Designing a minibinder against Amidohydrolase 2 from Planctomycetia

Target sequence: MDDPGMPKLWQTAADEGLAVCPLINPGDIQYVDALCKKHPDTTVVVDHFARIGVSGKIERDSLKQLCRLARFPNTHVKTSAFYALGKKQPPYDDLIPMIKQVTEHFGPERLMWASDCPYQVDEGHSYEASIALIRDRIDFLSASDKQWLLKGTAENVFFA

Starting binder: QLPILNLRMELSDKKKGKGLPDFEIKVQRQAGKKKDGEESQKAAEKFMRAFLEFFEDEKEKHPDADAEAIIEIEVEEEDRDQ

In silico complex, binder last:
């Protein structure tokens, strides 16, 4: 795990102005954590909550591991792929507690919603159902929080 | 726009009957960093070279494993959500 090649990859990304977007499973969060500890200046965007919930359940220990990544200043989470997580059913309300906990640890400025199209628009799932969860259905997000999740964070990280 | 590099490494050890961890990583240009196509291409090439060195080192550590590196370049202009 402590492979000199992997830390070099993360440092190369930082040196070259590239954000690293790991596509991982919950069991891999520990490796991202170790790399972030070694290379805190690398910008990291974890896709789809590290797929927490892919089993059908939001595993508490995995979510604690994901949230510990917030202690590093350059980590971000994509709040996305709702069709694949938890109950996997619109309106995706079962994901709200996870979104709340991630928001509490990372702050809205380090979270970004992503459509994950075309996968999101398959088999009874829709773009509208996904964006509506963040835009309309979560009452703990202020208007400012929603602006960050739906636009500001991604613009800050990827588009200047 | 900088292309998204999708880098995947698979290792499997048929002799042990258990695959080694797969990983997939994407890299994308950060805001306010390298802005022209030539600089972006050089950045991608440097990262790809580092990845290939990592891949070769992993192959040496797992001589009994079948190893494969897959490098894909994706272009994503309108949908930064992917």
């Amino acid at each position: 795990m402590d492979d000199p090649g992997m830390p070099k990859l993360w440092q190369t990304a930082a040196d070259e102005g590239l954000a690293v977007c790991p596509l991982i499973n919950p069991g891999d969060i520990q490796y991202v954590d170790a790399l972030c500890k070694k290379h805190p200046d690398t910008t990291v965007v974890v896709d789809h909550f590290a797929r927490i919930g892919v089993s059908g359940k939001i595993e508490r220990d995995s979510l604690k591991q994901l949230c510990r990544l917030a202690r590093f200043p350059n980590t971000h989470v994509k709040t996305s792929a709702f069709y694949a997580l938890g109950k996997k059913q619109p309106p995706y309300d079962d994901l709200i507690p996870m979104i709340k906990q991630v928001t509490e640890h990372f702050g809205p400025e380090r979270l970004m919603w992503a459509s994950d199209c075309p996968y999101q628009v398959d088999e009874g799932h829709s773009y509208e159902a996904s964006i509506a969860l963040i835009r309309d259905r979560i009452d703990f997000l202020s208007a400012s929080d929603k602006q960050w999740l739906l636009k500001g964070t991604a613009e800050n990280v990827f588009f200047a | 726009q900088l292309p998204i590099l999708n880098l995947r490494m698979e290792l499997s050890d048929k002799k042990k009957g258990k695959g080694l961890p797969d990983f997939e990583i994407k890299v994308q240009r950060q805001a306010g960093k390298k802005k022209d196509g030539e600089e972006s291409q050089k950045a991608a090439e440097k990262f790809m070279r580092a990845f290939l060195e990592f891949f070769e080192d992993e192959k040496e550590k797992h001589p009994d494993a079948d190893a494969e590196a897959i490098i894909e370049i994706e272009v994503e202009e309108e949908d930064r959500d992917q």

All structures and outcomes here are computed predictions, not laboratory measurements.

Binder Phe51 rests on target Leu9, and binder Phe54 on target Asp3, Gly5, Met6 and Leu9. Does changing Phe51 to Ile and Phe54 to Trp tighten binding?

Prediction: No, it loosens it, and the starting design remains the current lead. No reliable complex emerges. Tryptophan may crowd the target helix, or isoleucine may fit poorly.

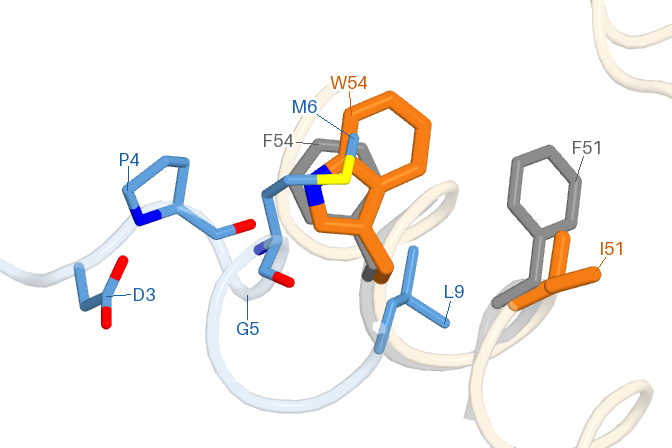
Phe51 to Ile and Phe54 to Trp near target Gly5, Met6 and Leu9, with old side chains gray, new ones orange and target residues blue. Here and below, any dashes link polar atoms that lie close in one sampled model; the text goes by what most predictions agree on, which may be fewer bonds.

Binder Gln28 pairs its backbone with target Ala19 and touches Phe158, while binder Phe47 covers target Leu9, Thr12, Ala13 and Leu18. Do Gln28 to Glu and Phe47 to Met improve or spoil binding?

Prediction: They tend to improve it, and both are kept. The old contacts persist, and Glu28 also reaches target Cys21. Flexible methionine may suit the largely nonpolar patch, though either substitution could be responsible.

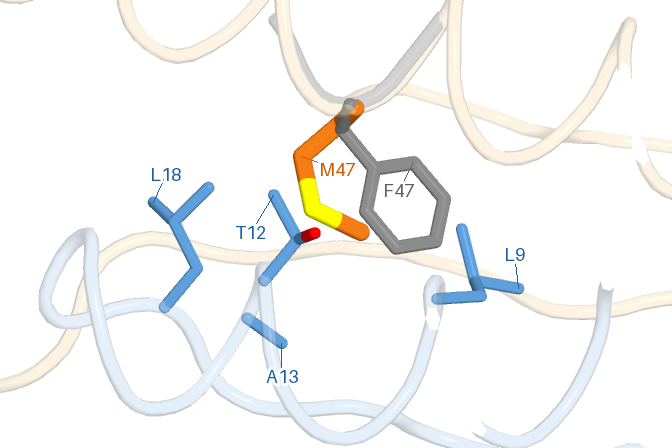
Phe47 to Met beside target Leu9, Thr12, Ala13 and Leu18.

Binder Glu24 pairs its backbone with target Leu23, and binder Phe51 now only grazes target Leu9. Is binding better after Glu24 to Gln and Phe51 to Leu?

Prediction: No, worse, so both are dropped. The mutant has no dependable placement. Glutamine can make the same backbone bonds, so suspicion falls on Phe51, whose ring might support the binder's own fold.

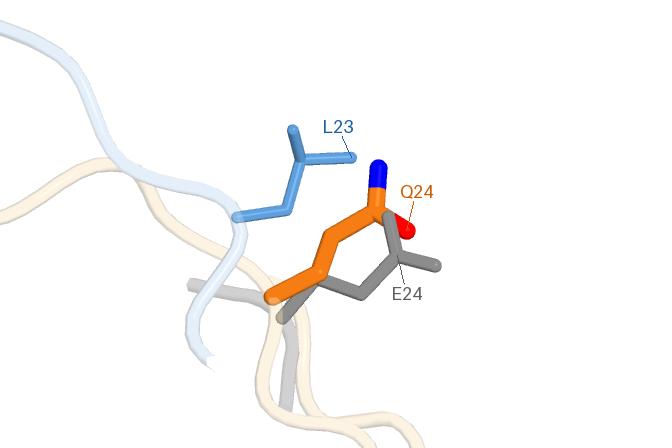
Glu24 to Gln beside target Leu23.

Binder Gln30 lies against target Gly17, Leu18 and Ala19, hydrogen bonding to the Gly17 backbone and to Thr43. Binder Arg80 and Gln82 make no lasting contact. How do Gln30 to Leu, Arg80 to Ser and Gln82 to Asn rate for binding?

Prediction: Neutral, most likely, and the current lead stands. Leu30 keeps the packing and backbone bond but loses the Thr43 hydrogen bond, which therefore seems dispensable.

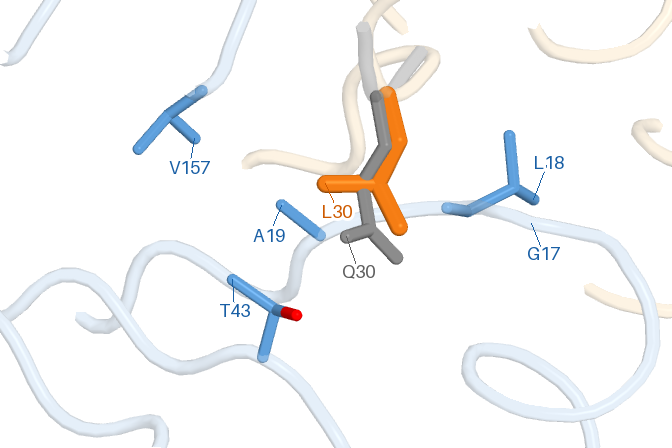
Gln30 to Leu among target Gly17, Leu18, Ala19 and Thr43.

Binder Gln30 still bonds to target Gly17 and Thr43, binder Glu53 forms a salt bridge with target Lys8, and binder Lys61 brushes target Asp2 and Asp3. Would Gln30 to Glu, Glu53 to Asp and Lys61 to Gln weaken or strengthen binding?

Prediction: Weaker, most likely, and none is kept. The binder finds no convincing position. Aspartate may be too short to reach Lys8, and added negative charge may be unwelcome near the target's acidic residues.

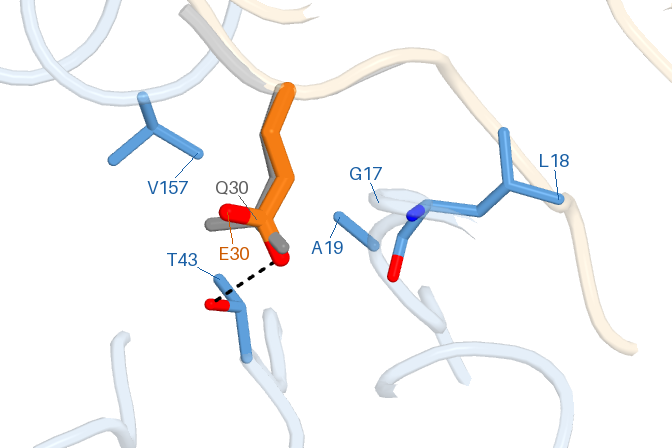
Gln30 to Glu near target Gly17, Ala19 and Thr43.

Binder Gln30 spans target Gly17 to Ala19 and Thr43, while binder Phe54 presses on target Asp3, Gly5 and Met6. With Gln30 to Lys and Phe54 to Ala, does the mutant bind more tightly than the current lead?

Prediction: Yes, more tightly, and it takes over. Lys30 preserves glutamine's contacts, and Ala54 meets target Gly5, Met6 and Leu9. The binder shifts, gaining backbone hydrogen bonds from Pro21 and Asp22 to target Arg51 and Asn25, respectively. Alanine may let the helices approach, although lysine could also contribute.

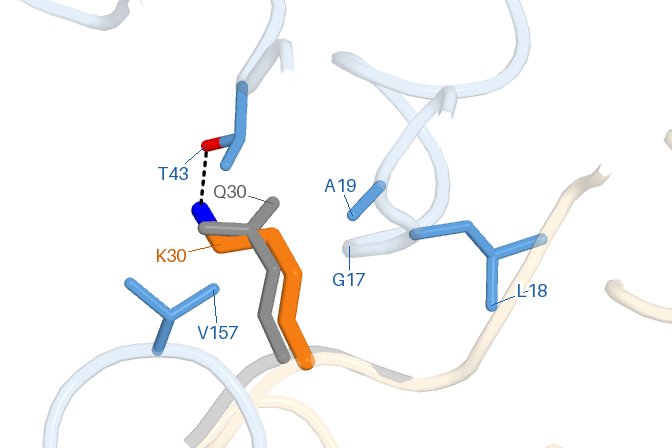
Gln30 to Lys beside target Gly17, Leu18, Ala19 and Thr43.

Binder Glu53 pairs with target Lys8, and binder Glu58 touches target Met6 near the like-charged Asp3. Do Glu53 to Ser and Glu58 to Lys help or hurt binding?

Prediction: They tend to hurt it and are discarded. Ser53 loses hold of the target, Lys58 merely skims target Met1 and Asp3, and the bonds to target Arg51 and Asn25 vanish. Losing the salt bridge plausibly outweighs any relief from repulsion.

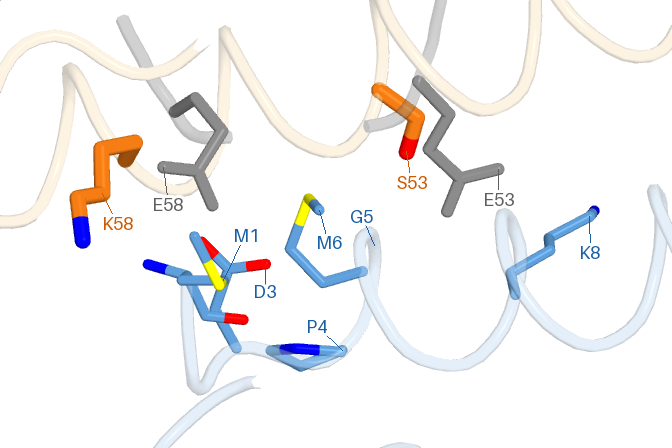
Glu53 to Ser and Glu58 to Lys near target Asp3, Met6 and Lys8.

Binder Arg29 grazes target Gly17, Leu18 and Phe158, and binder Ala31 bonds to the target Val157 backbone and touches Phe158 to Ala160. Binder Phe51 and Glu53 meet target Leu9 and Lys8, respectively. Is binding better after Arg29 to Trp, Ala31 to Val, Phe51 to Tyr and Glu53 to Asp?

Prediction: No, far worse, and the current lead stays. No trustworthy complex forms. Blame cannot be assigned, but replacements at 51 and 53 again accompany a setback.

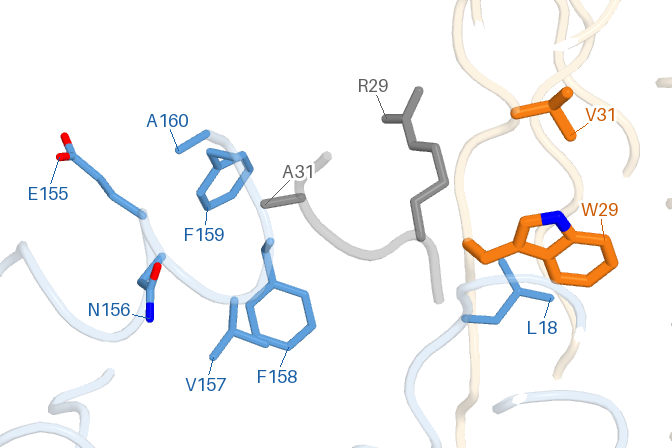
Arg29 to Trp and Ala31 to Val, overlaid on the earlier pose near target Leu18, Val157 and Phe158.

Binder Lys16 sits in a loop with no lasting target contact. How does Lys16 to Thr rate for binding?

Prediction: Beneficial, most likely, and it is carried forward. Thr16 makes no lasting contact either. Elsewhere, binder Gln1, Leu7 and Ile25 gain contacts with target Phe159, Leu9 and Val20, respectively, while others are lost. The contacts offer no direct explanation.

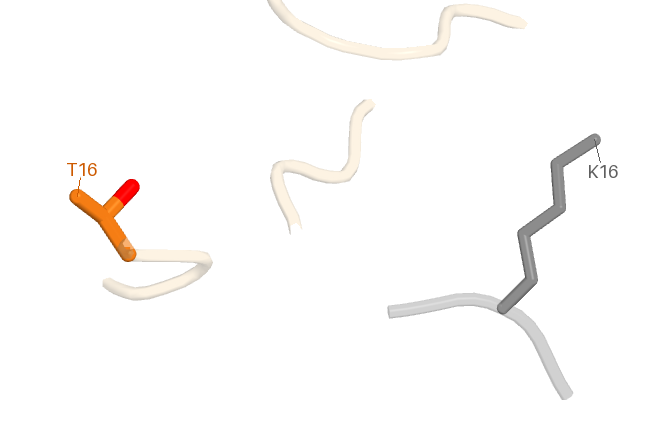
Lys16 to Thr, with the old binder overlaid on the new pose and no target residue near enough to draw.

Binder Ala31 bonds to the target Val157 backbone and touches Phe158 and Phe159, while binder Glu58 lies near target Asp2 and Asp3. Would Ala31 to Lys and Glu58 to Gln make binding weaker or stronger?

Prediction: Weaker, most likely, so neither is adopted. Lys31 keeps the backbone bond and reaches target Asn156 and Ala160, but leaves Phe158. Gln58 hardly meets the target, and binder Gln1 and Leu7 lose their contacts. Removing the apparent repulsion again brings no overall gain.

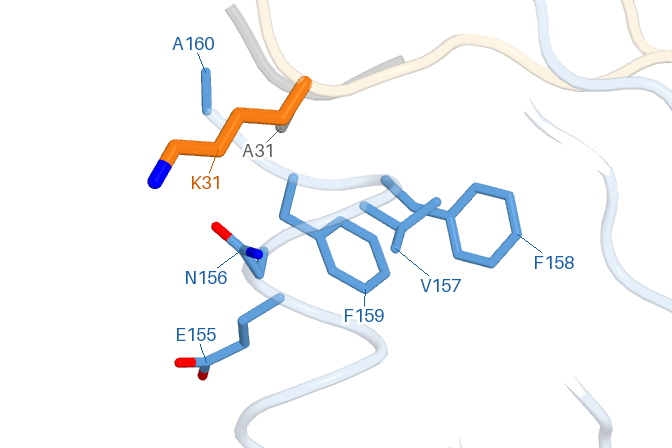
Ala31 to Lys beside target Asn156 through Ala160.

Binder Ile25 touches target Val20, binder Lys26 pairs with the target Cys21 backbone and forms a salt bridge with Asp47, and binder Lys34 has no regular partner. Do Ile25 to Met, Lys26 to Asp and Lys34 to Leu tighten binding?

Prediction: No, they loosen it greatly and are set aside. The mutant cannot be placed reliably. Asp26 is the likeliest cause, since it would turn attraction to target Asp47 into repulsion.

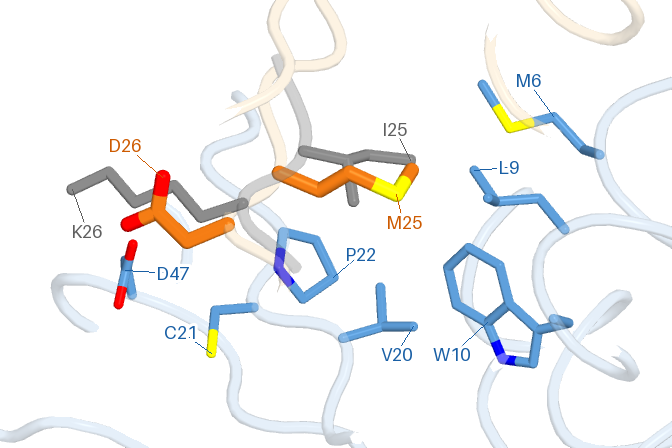
Ile25 to Met and Lys26 to Asp near target Val20, Cys21 and Asp47.

Binder Ala54 sits against target Gly5 and Met6. Does Ala54 to Leu improve or spoil binding?

Prediction: It tends to spoil it badly, so alanine stays. Leu54 adds target Asp3, but binder Leu7 and Ile25 lose target Leu9 and Val20, and binder Lys35 loses a salt bridge with target Glu16. The extra bulk probably wedges the helices apart, consistent with the earlier tryptophan and alanine mutants.

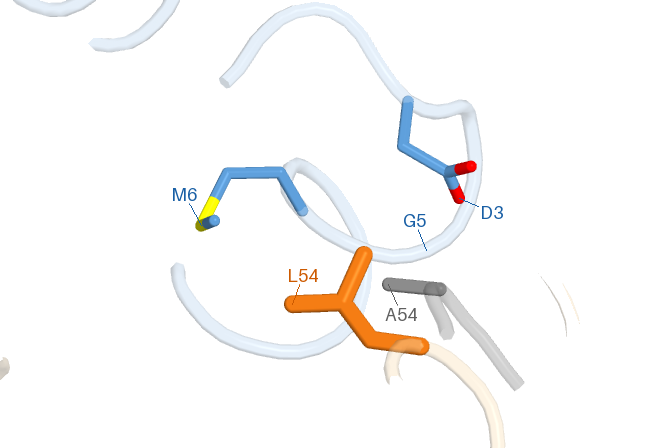
Ala54 to Leu beside target Asp3, Gly5 and Met6.

Binder Glu24 lies against target Leu23, paired backbone to backbone. Is binding better after Glu24 to Tyr?

Prediction: Not better, but about the same, so glutamate remains. Tyr24 makes the same contacts, suggesting that the backbone matters most here. That further implicates Phe51 to Leu in the mutant that carried Gln24.

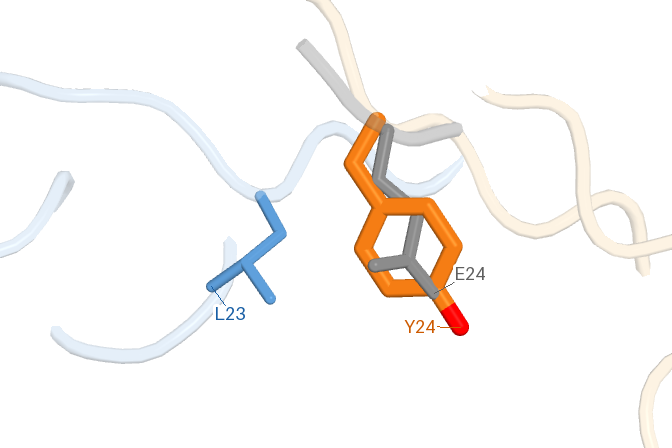
Glu24 to Tyr beside target Leu23.

Binder Pro3, Pro21 and Lys34 have no persistent target contacts. How do Pro3 to Leu, Pro21 to Phe and Lys34 to Leu rate for binding?

Prediction: Beneficial, most likely, and the mutant becomes the current lead. Leu3 stays clear, Leu34 meets target Leu18, and Phe21 meets target Tyr31. Binder Phe23 also gains target Trp10, Ile24 and Tyr31. Burying more nonpolar surface probably helps, though no substitution is isolated.

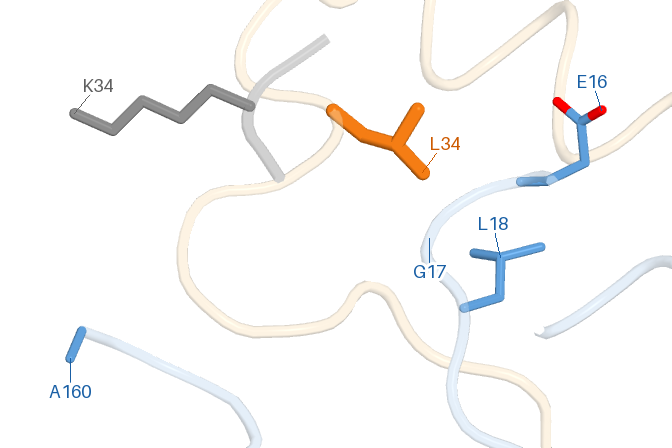
Lys34 to Leu near target Glu16, Gly17 and Leu18.

Binder Gln1 is free, binder Ile25 touches target Pro22, and binder Arg29 skims target Gly17, Leu18, Val157 and Phe158. Binder Ala31 bonds to target Val157 and touches Phe158 to Ala160. Would Gln1 to Gly, Ile25 to Met, Arg29 to Ser and Ala31 to Lys weaken or strengthen binding?

Prediction: Stronger, most likely, and all are kept. Met25 reaches target Met6, Leu9 and Val20, plausibly filling that nonpolar patch better. Lys31 adds target Asn156 to alanine's contacts, while Gly1 stays free and Ser29 remains marginal. Met25, Lys31 and Leu34 all appeared in rejected mutants, so those setbacks may reflect their companions or context.

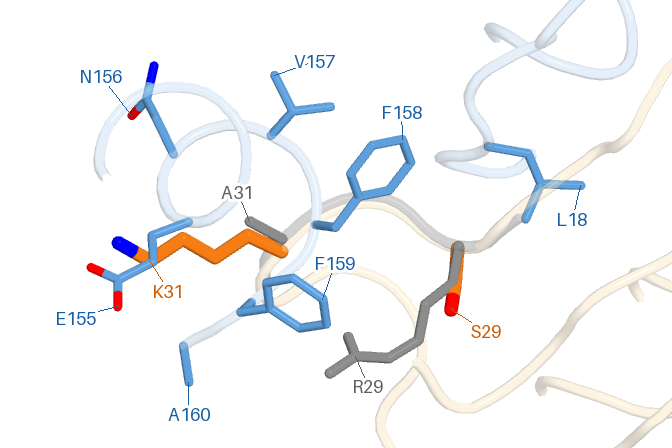
Arg29 to Ser and Ala31 to Lys near target Leu18 and Asn156 through Ala160.

This mutant is the best overall, predicted to bind far better than the starting design.

Final binder: GLLILNLRMELSDKKTGKGLFDFEMKVESKKGKLKDGEESQKAAEKMMRAFLEAFEDEKEKHPDADAEAIIEIEVEEEDRDQ

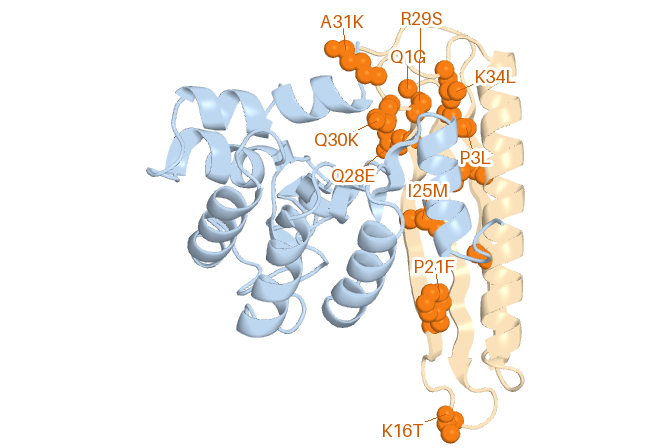
The final complex, with the target pale blue, the binder pale orange and side chains changed from the start as orange spheres.

What does this target want from a binder?

The predictions favor a strand and loop whose backbone at binder positions 24, 26, 28, 30 and 31 bonds to target Leu23, Cys21, Ala19, Gly17 and Val157, respectively. Position 24 accepts glutamate or tyrosine, and position 30 accepts glutamine, leucine or lysine. Nonpolar side chains cover the neighboring surface: binder Phe21 and Phe23 around target Tyr31, and binder Met25, Met47 and Phe51 around target Leu9.

Along the binder helix, they favor small alanine at 54 against target Gly5 and Met6, with Glu53 facing target Lys8 and Lys46 facing target Glu16. The clearest thing to avoid is bulk at 54. Acids at 26 or 30 and replacements of Phe51, Glu53 or Glu58 also look unfavorable, though each is seen only alongside other substitutions.